The target is a DUF4304 domain-containing protein from Plantactinospora.

Target sequence: MTNSPWKRELRERCEATFDFLVSEHDCRKRGRFISQGIEVFYWNATTGVSVSAVYRDPFSVDLCVLPEDGFPPRKDEYGARLRIDWFDAFYVVTLVTGKRPKFSQEQVYGNDQAVLDAYADALRGPCRPLLHDAEDPLWARLGRQH

Starting binder sequence: DRILRKFARPIRSLSEEIARIFLSYARRLLRLFSDDDDDDDDDDEEFIARRLNRFLRFASLDSDADYISARFGSDD

Co-folded model of the target and the binder:
């Protein structure tokens, strides 16, 4: 069942939380259902963002430089998605600010809105340069860490 | 499992404590996706692999086992 009520609710929450990417950062959006959750891709001319939510698994928000091949890659090219260098938005917060976002187990496994809101704050603040400049030095800093 | 075989080499490069956390997390994801009635194997497998790669990238950048455990969840 790829479109159940709990997945629709999660997707609606994610889309509402990250709508500012569409309205303020020129992003396009494409959502999809997976068997145990959802994923919403956002992208503009420079940057790709993946927001995902899975049953009893932490939320994830990741950024990449927009691939030349297009974004998001089609389903039948899932290997292309594995080759993208995804960077966790909370890790960017840690690299830029020195602070590690922390949450209780109940917040993490309960898909608490506070976690989504913290990811949105990360995109608005420490990650913001990455949303508009594929040449920003922060990309090079992230790549040097790995 | 077929997915875990793809990660055999990266697992050997982790500290013993981090490797245990990785395997616990990987087994939880595999169990979670094995219970559905829909057979979307390629999408599920790709997604699981991306989540495991995310773990490995995070662990290479921050090797604090307590933080990694909190970030990716505790064992069942």
């Amino acid at each position: 069942m790829t479109n159940s009520p709990w997945k629709r609710e999660l997707r609606e929450r994610c889309e509402a939380t990250f709508d500012f990417l569409v309205s303020e950062h020129d992003c396009r959006k494409r959502g999809r259902f997976i068997s145990q959750g959802i994923e919403v891709f956002y992208w503009n001319a420079t940057t790709g963002v993946s927001v995902s939510a899975v049953y009893r698994d932490p939320f994830s928000v990741d950024l990449c430089v927009l691939p030349e091949d297009g974004f998001p890659p089609r389903k039948d090219e899932y290997g292309a998605r594995l080759r993208i260098d995804w960077f966790d938005a909370f890790y960017v917060v840690t690299l830029v600010t020195g602070k590690r976002p922390k949450f209780s187990q109940e917040q993490v496994y309960g898909n608490d809105q506070a976690v989504l809101d913290a990811y949105a704050d990360a995109l608005r603040g420490p990650c913001r340069p990455l949303l508009h400049d594929a040449e920003d030095p922060l990309w090079a800093r992230l790549g040097r860490q790995h | 499992d077929r997915i875990l075989r793809k990660f055999a080499r990266p697992i050997r490069s982790l500290s013993e404590e981090i490797a245990r956390i990785f395997l616990s997390y990987a087994r939880r994801l595999l169990r979670l996706f094995s219970d559905d009635d829909d057979d979307d194997d390629d999408d599920d497998e790709e997604f699981i692999a991306r989540r495991l790669n995310r773990f490995l990238r995070f662990a290479s950048l921050d090797s604090d086992a307590d933080y990694i455990s909190a970030r990716f969840g505790s064992d069942d």

All structures and binding effects described here are computed predictions, not measurements.

## Trial 1: Positions 25, 28, 45 and 61

The starting binder, our initial working design, receives glutamate in place of Tyr25, leucine in place of Arg28, threonine in place of Glu45 and phenylalanine in place of Leu61. In helix 2, Tyr25 hydrogen-bonds to target Asp57 and Arg28 forms a salt bridge with it. In helix 3, Glu45 has no steady partner, while Leu61 rests against target Tyr91 and Gln145.

Scoring places this variant's predicted binding far below the working design's. No reliable pose emerges, so the cause is uncertain, though losing both bonds to target Asp57 may contribute.

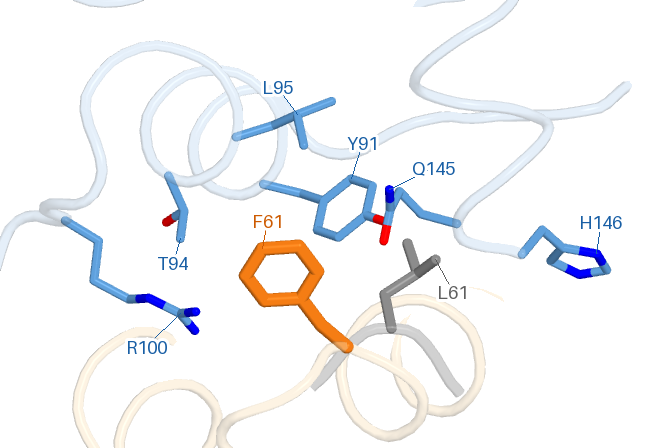
Phenylalanine in place of binder Leu61 near target Tyr91 and Gln145, with the old side chain gray, the new one orange and target residues blue. Here and below, any dashes link polar atoms that lie close in one sampled model; the text counts only contacts that most of the models share.

## Trial 2: Positions 29, 40, 46 and 50

The binder takes phenylalanine in place of Leu29, tyrosine in place of Asp40, glutamine in place of Glu46 and histidine in place of Arg50. Leu29 and Asp40 make little contact. In helix 3, Glu46 pairs with target Arg32 and Arg81, and Arg50 with target Glu39.

With these substitutions, the binder ends up binding far worse in the model. It cannot be placed with confidence, perhaps because two largely neutral residues cannot replace those salt bridges.

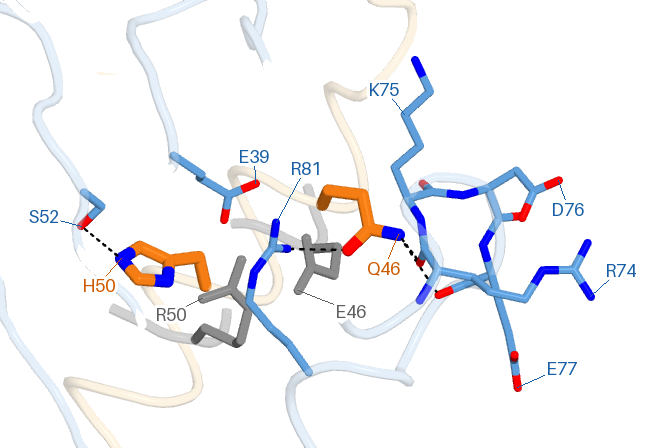
Glutamine and histidine in place of binder Glu46 and Arg50, near target Glu39 and Arg81.

## Trial 3: Positions 51, 54, 60 and 67

This trial puts lysine in place of binder Arg51, alanine in place of Arg54, phenylalanine in place of Ser60 and tryptophan in place of Tyr67. Arg51 bonds to target Ser52, Asp57 and Pro58, and Arg54 to target Ser60, Asp62, Asp88 and Tyr119. Binder Ser60 grazes the target's C-terminus, and Tyr67 lies against target Arg100 and Lys102.

For this combination, the model expects binding to fall. Lys51 reaches target Asp62, Trp67 stays against target Arg100, and Ala54 and Phe60 make little contact. Losing Arg54's polar network is a plausible cause, although the substitutions are not separated.

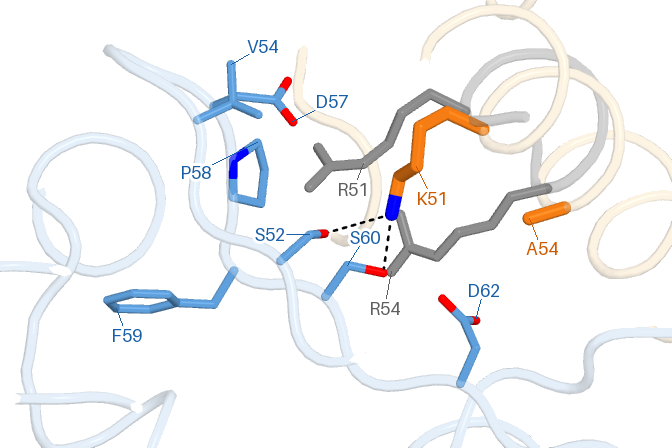
Lysine and alanine in place of binder Arg51 and Arg54, near target Ser52, Asp57 and Asp62.

## Trial 4: Positions 33, 47, 51 and 58

The binder gets tyrosine in place of Phe33, leucine in place of both Phe47 and Phe58, and histidine in place of Arg51. Phe33 and Phe47 cover target Ile34 and Val54, Phe58 meets target Asp88, and Arg51 pairs with target Asp57.

In silico, affinity declines sharply relative to the working design. There is no dependable pose, but one suspect is histidine, which is shorter than arginine and mostly uncharged.

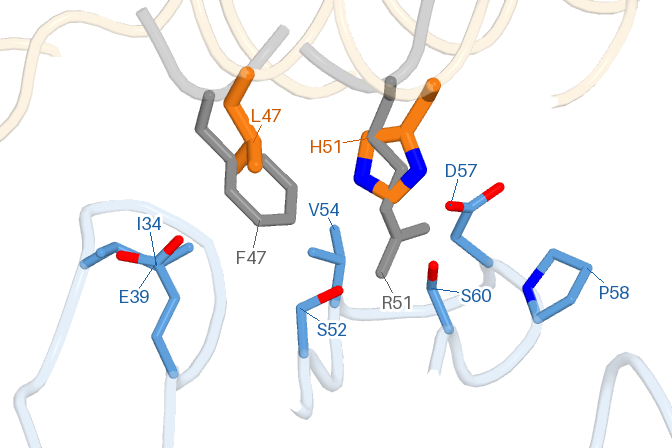
Histidine and leucine in place of binder Arg51 and Phe47, near target Ile34, Val54 and Asp57.

## Trial 5: Positions 51, 54, 67 and 73

Here the binder has glutamate in place of Arg51 and leucine in place of each of Arg54, Tyr67 and Gly73. The arginines pair with target aspartates, Tyr67 contacts the target's Arg100 loop, and Gly73 skims target Gln105 and Tyr109.

In this variant, predicted recognition of the target is far poorer, with no convincing pose. Exchanging two positive side chains for an acid and a hydrocarbon probably suits this acidic surface badly.

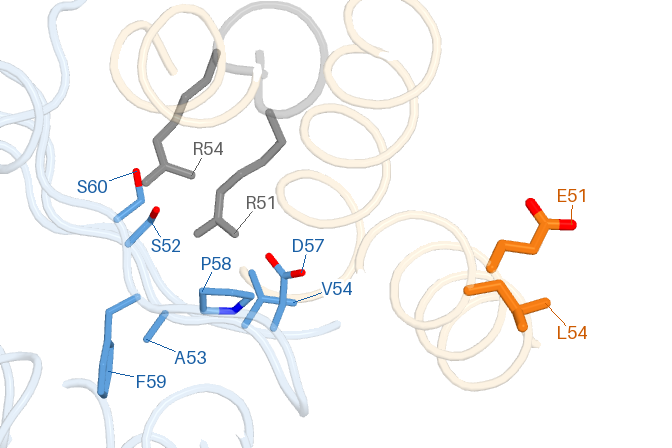
Glutamate and leucine in place of binder Arg51 and Arg54, overlaid on the earlier pose near target Asp57 and Ser60.

## Trial 6: Position 71

Helix 4 receives glutamate in place of binder Arg71, which forms a salt bridge with target Asp88 and a hydrogen bond with target Tyr119.

When this substitution is applied, contact with the target is expected to weaken greatly. The pose is unresolved, but here a single change is responsible. Reversing the charge likely turns attraction to target Asp88 into repulsion.

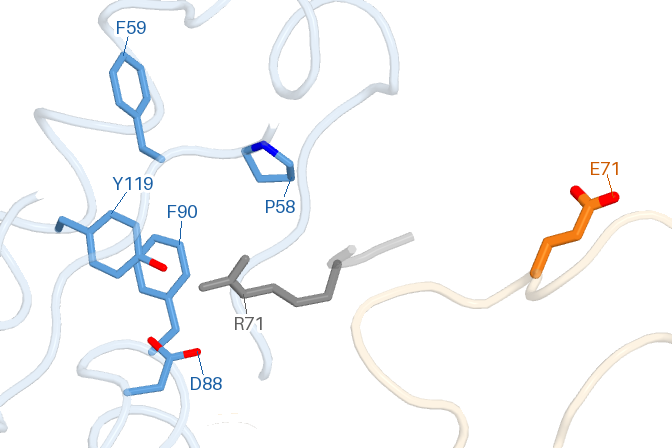
Glutamate in place of binder Arg71, overlaid on the earlier pose near target Asp88 and Tyr119.

## Trial 7: Position 75

The binder's tail takes proline in place of Asp75, which has no lasting target contact.

Scoring puts predicted binding level with the working design. Pro75 settles against target Tyr109, whose hydrogen bond to the binder backbone shifts from Ser74 to Phe72. The tail seems to trade contacts without net gain, and the proline is not kept.

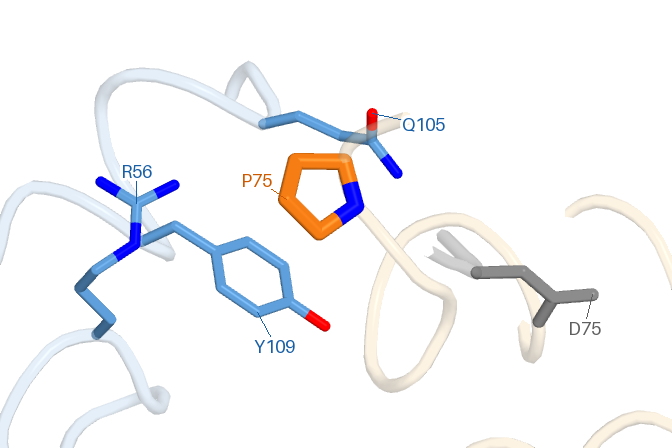
Proline in place of binder Asp75 near target Tyr109, with the old binder overlaid on the new pose.

## Trial 8: Position 58

Next comes tyrosine in place of binder Phe58, whose ring sits against target Asp88.

As for this substitution, the modelled binder ends up binding about as well as before. Tyr58 keeps that contact and also reaches target Tyr91. The added hydroxyl appears tolerated but unnecessary, and phenylalanine stays.

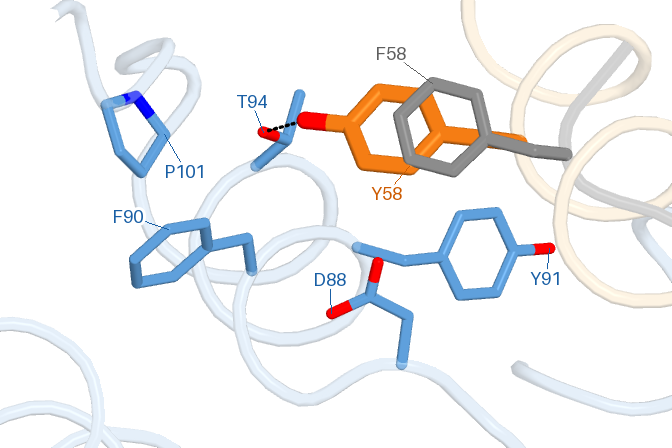
Tyrosine in place of binder Phe58, near target Asp88 and Tyr91.

## Trial 9: Position 32

Helix 2 takes glutamate in place of binder Leu32, which leans on target Gln36 and Tyr55.

For this change, the model expects binding to hold. Glu32 still touches target Tyr55 and adds a salt bridge to target Arg56, while binder Phe33 loses contact with target Ile34. Gains and losses may cancel, and leucine is retained.

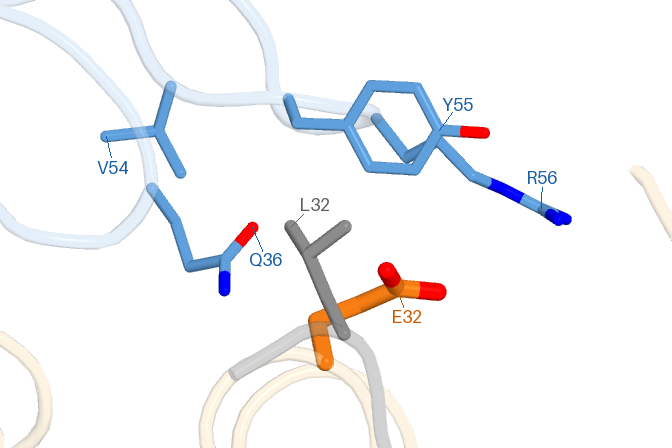
Glutamate in place of binder Leu32, near target Gln36, Tyr55 and Arg56.

## Trial 10: Position 43

Helix 3 receives glutamate in place of binder Asp43, which forms salt bridges with target Arg32 and Lys75.

In silico, affinity is on par with the working design, which stays unchanged. Glu43 keeps the bridge to target Arg32 and touches Lys75 without pairing. Either acid seems adequate beside this basic patch.

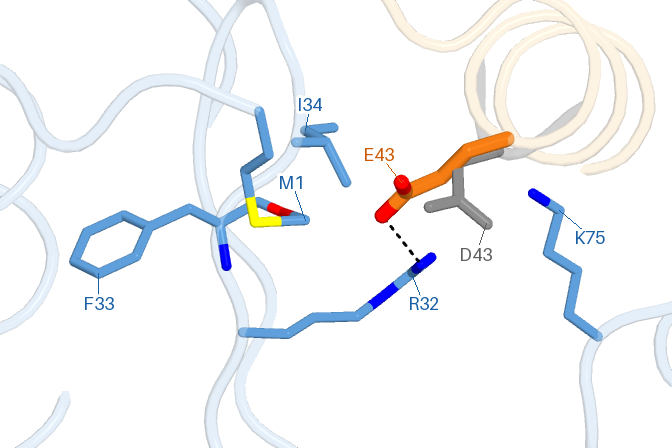
Glutamate in place of binder Asp43, near target Arg32 and Lys75.

## Trial 11: Positions 49, 54, 67 and 74

The binder takes leucine in place of Ala49, proline in place of Arg54, tryptophan in place of Tyr67 and phenylalanine in place of Ser74. Their original target partners include Leu82, Asp88, Arg100 and Tyr109, respectively.

In this variant, computed recognition of the target is poorer, and no trustworthy pose results. Proline is the likeliest culprit, since it removes Arg54's charge and, lacking a backbone NH, can distort helix 3.

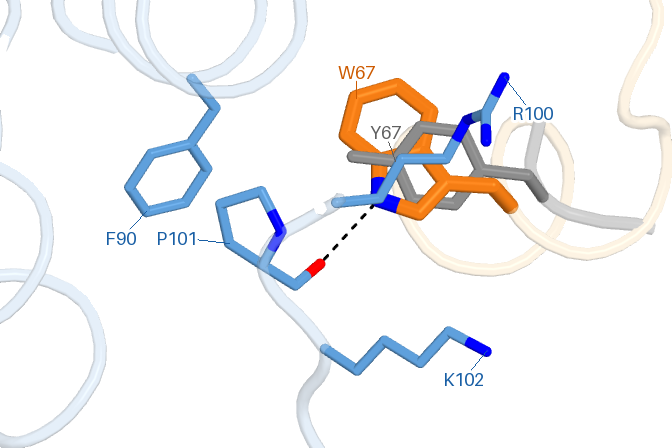
Tryptophan in place of binder Tyr67, near target Arg100, Pro101 and Lys102.

## Trial 12: Position 54

This trial puts lysine in place of binder Arg54, the partner of target Ser60, Asp62, Asp88 and Tyr119.

When lysine is introduced, predicted binding persists essentially unchanged. Lys54 loses the hydrogen bond to target Tyr119 but still engages the other partners. A long, positive side chain seems to matter more than arginine itself, which nonetheless stays.

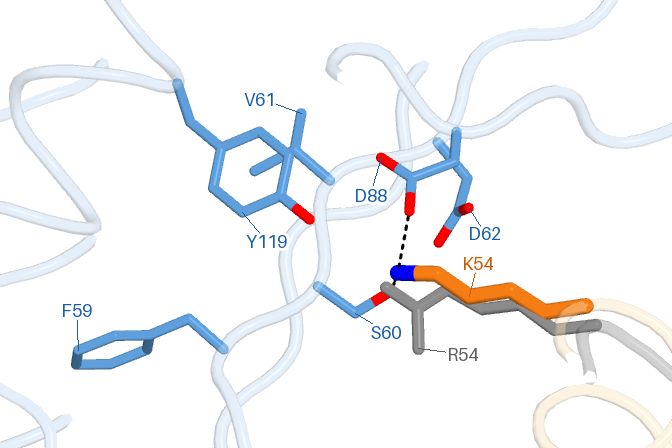
Lysine in place of binder Arg54, near target Ser60, Asp62 and Asp88.

## Trial 13: Position 67

Helix 4 takes phenylalanine in place of binder Tyr67, which touches target Arg100 and Lys102 and hydrogen-bonds to the backbone of target Pro101.

Scoring leaves expected binding level with the working design, so tyrosine remains. Phe67 keeps only the contact with target Arg100, suggesting that the hydroxyl contributes little.

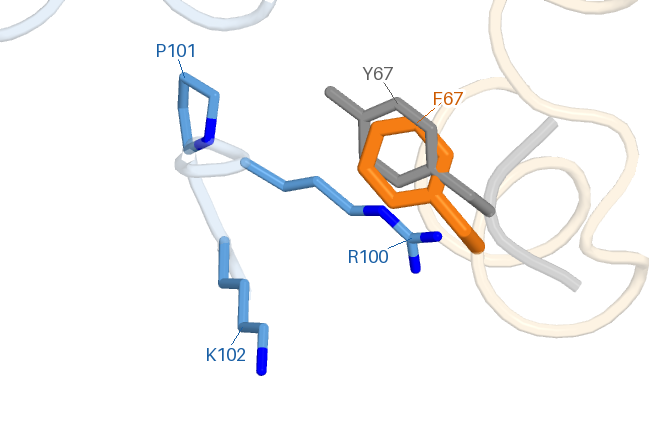
Phenylalanine in place of binder Tyr67, near target Arg100, Pro101 and Lys102.

## Trial 14: Positions 36, 49, 60 and 62

The binder receives serine in place of Asp36, isoleucine in place of Ala49, phenylalanine in place of Ser60 and valine in place of Asp62. Asp36, in a loop, hydrogen-bonds to target Ser35. Along helix 3, Ala49 touches target Leu82, Ser60 brushes target Gln145 and His146, and Asp62 pairs with target Arg100.

With this set, the binder is predicted to end up binding better, and all four substitutions enter the working design. Phe60 now rests on target His146 and Val62 on target Tyr91, while Ser36 and Ile49 make only glancing contact. Added nonpolar packing may outweigh the lost salt bridge, but no single substitution can be credited.

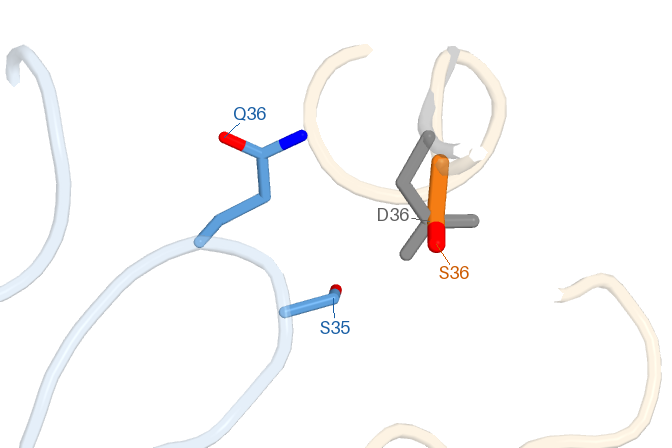
Serine in place of binder Asp36, near target Ser35 and Gln36.

## Trial 15: Position 67

The updated binder takes tryptophan in place of Tyr67, whose steady partner is now target Arg100 alone.

For this substitution, the model expects binding to hold, and tyrosine stays. Trp67 also reaches target Thr94, but binder Asp64 loses its salt bridge to target Arg100. The larger ring apparently fits without net benefit.

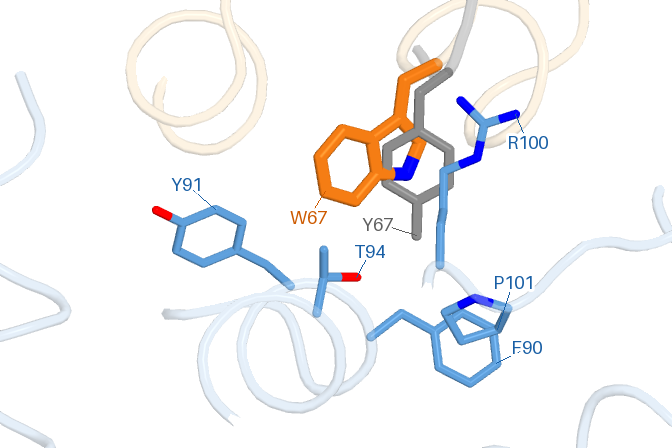
Tryptophan in place of binder Tyr67, near target Thr94 and Arg100.

## Trial 16: Position 47

Helix 3 receives isoleucine in place of binder Phe47, which lies across the target's strands at Ile34, Glu39, Ser52 and Val54.

In silico, affinity improves greatly over the working design, and the substitution is kept. Ile47 touches only target Ile34. Elsewhere, binder Leu29, Asp42 and Asp43 gain packing against target Asp57, Tyr78 and Arg32, respectively, while losses include the bridge from binder Arg54 to target Asp62. The smaller side chain may let the binder seat better, but the contacts do not explain so large a gain.

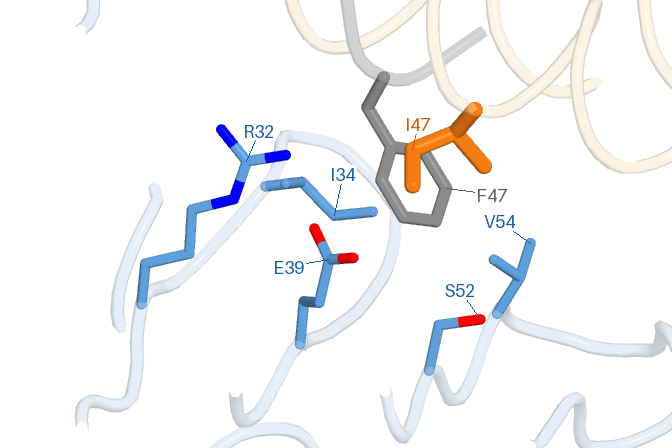
Isoleucine in place of binder Phe47, near target Ile34, Glu39, Ser52 and Val54.

## The resulting design

The best design overall combines the substitutions of trials 14 and 16. It is predicted to bind far better than the starting binder, and its interface is modelled with confidence.

Final sequence: DRILRKFARPIRSLSEEIARIFLSYARRLLRLFSDSDDDDDDDDEEIIIRRLNRFLRFAFLVSDADYISARFGSDD

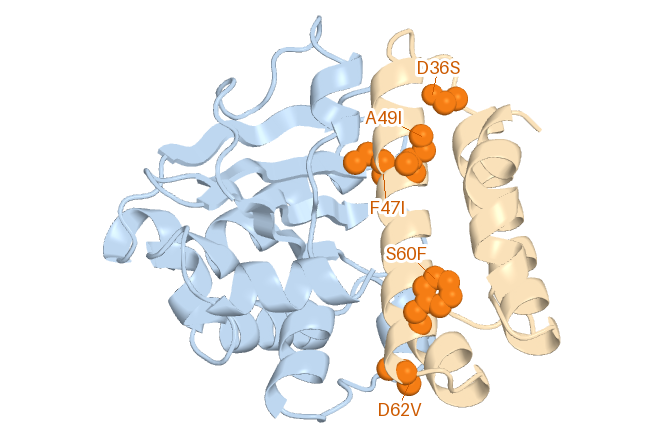
The final complex, with the target pale blue, the binder pale orange and side chains that differ from the start as orange spheres.

The predictions favor matching the target's charged patches. Binder positions 51, 54 and 71 call for long, positive side chains facing target Asp57 and Asp88, with lysine acceptable at 54. Acids at binder positions 43 and 46 complement target Arg32 and Arg81, while binder Arg50 pairs with target Glu39. Evidence for positions 46, 50 and 51 comes only from combined substitutions, as it does for binder Tyr25 and Arg28.

Around these charges, the predictions favor isoleucine over phenylalanine at binder position 47, against target Ile34, and they favor Ser36, Ile49, Phe60 and Val62 as a group. Binder positions 58 and 67 accept the alternative aromatic rings tried, and 32 and 75 also tolerate change. The clearest thing to avoid is an acid at position 71, followed by combinations that strip the charge from positions 46, 50, 51 or 54 or put proline inside helix 3.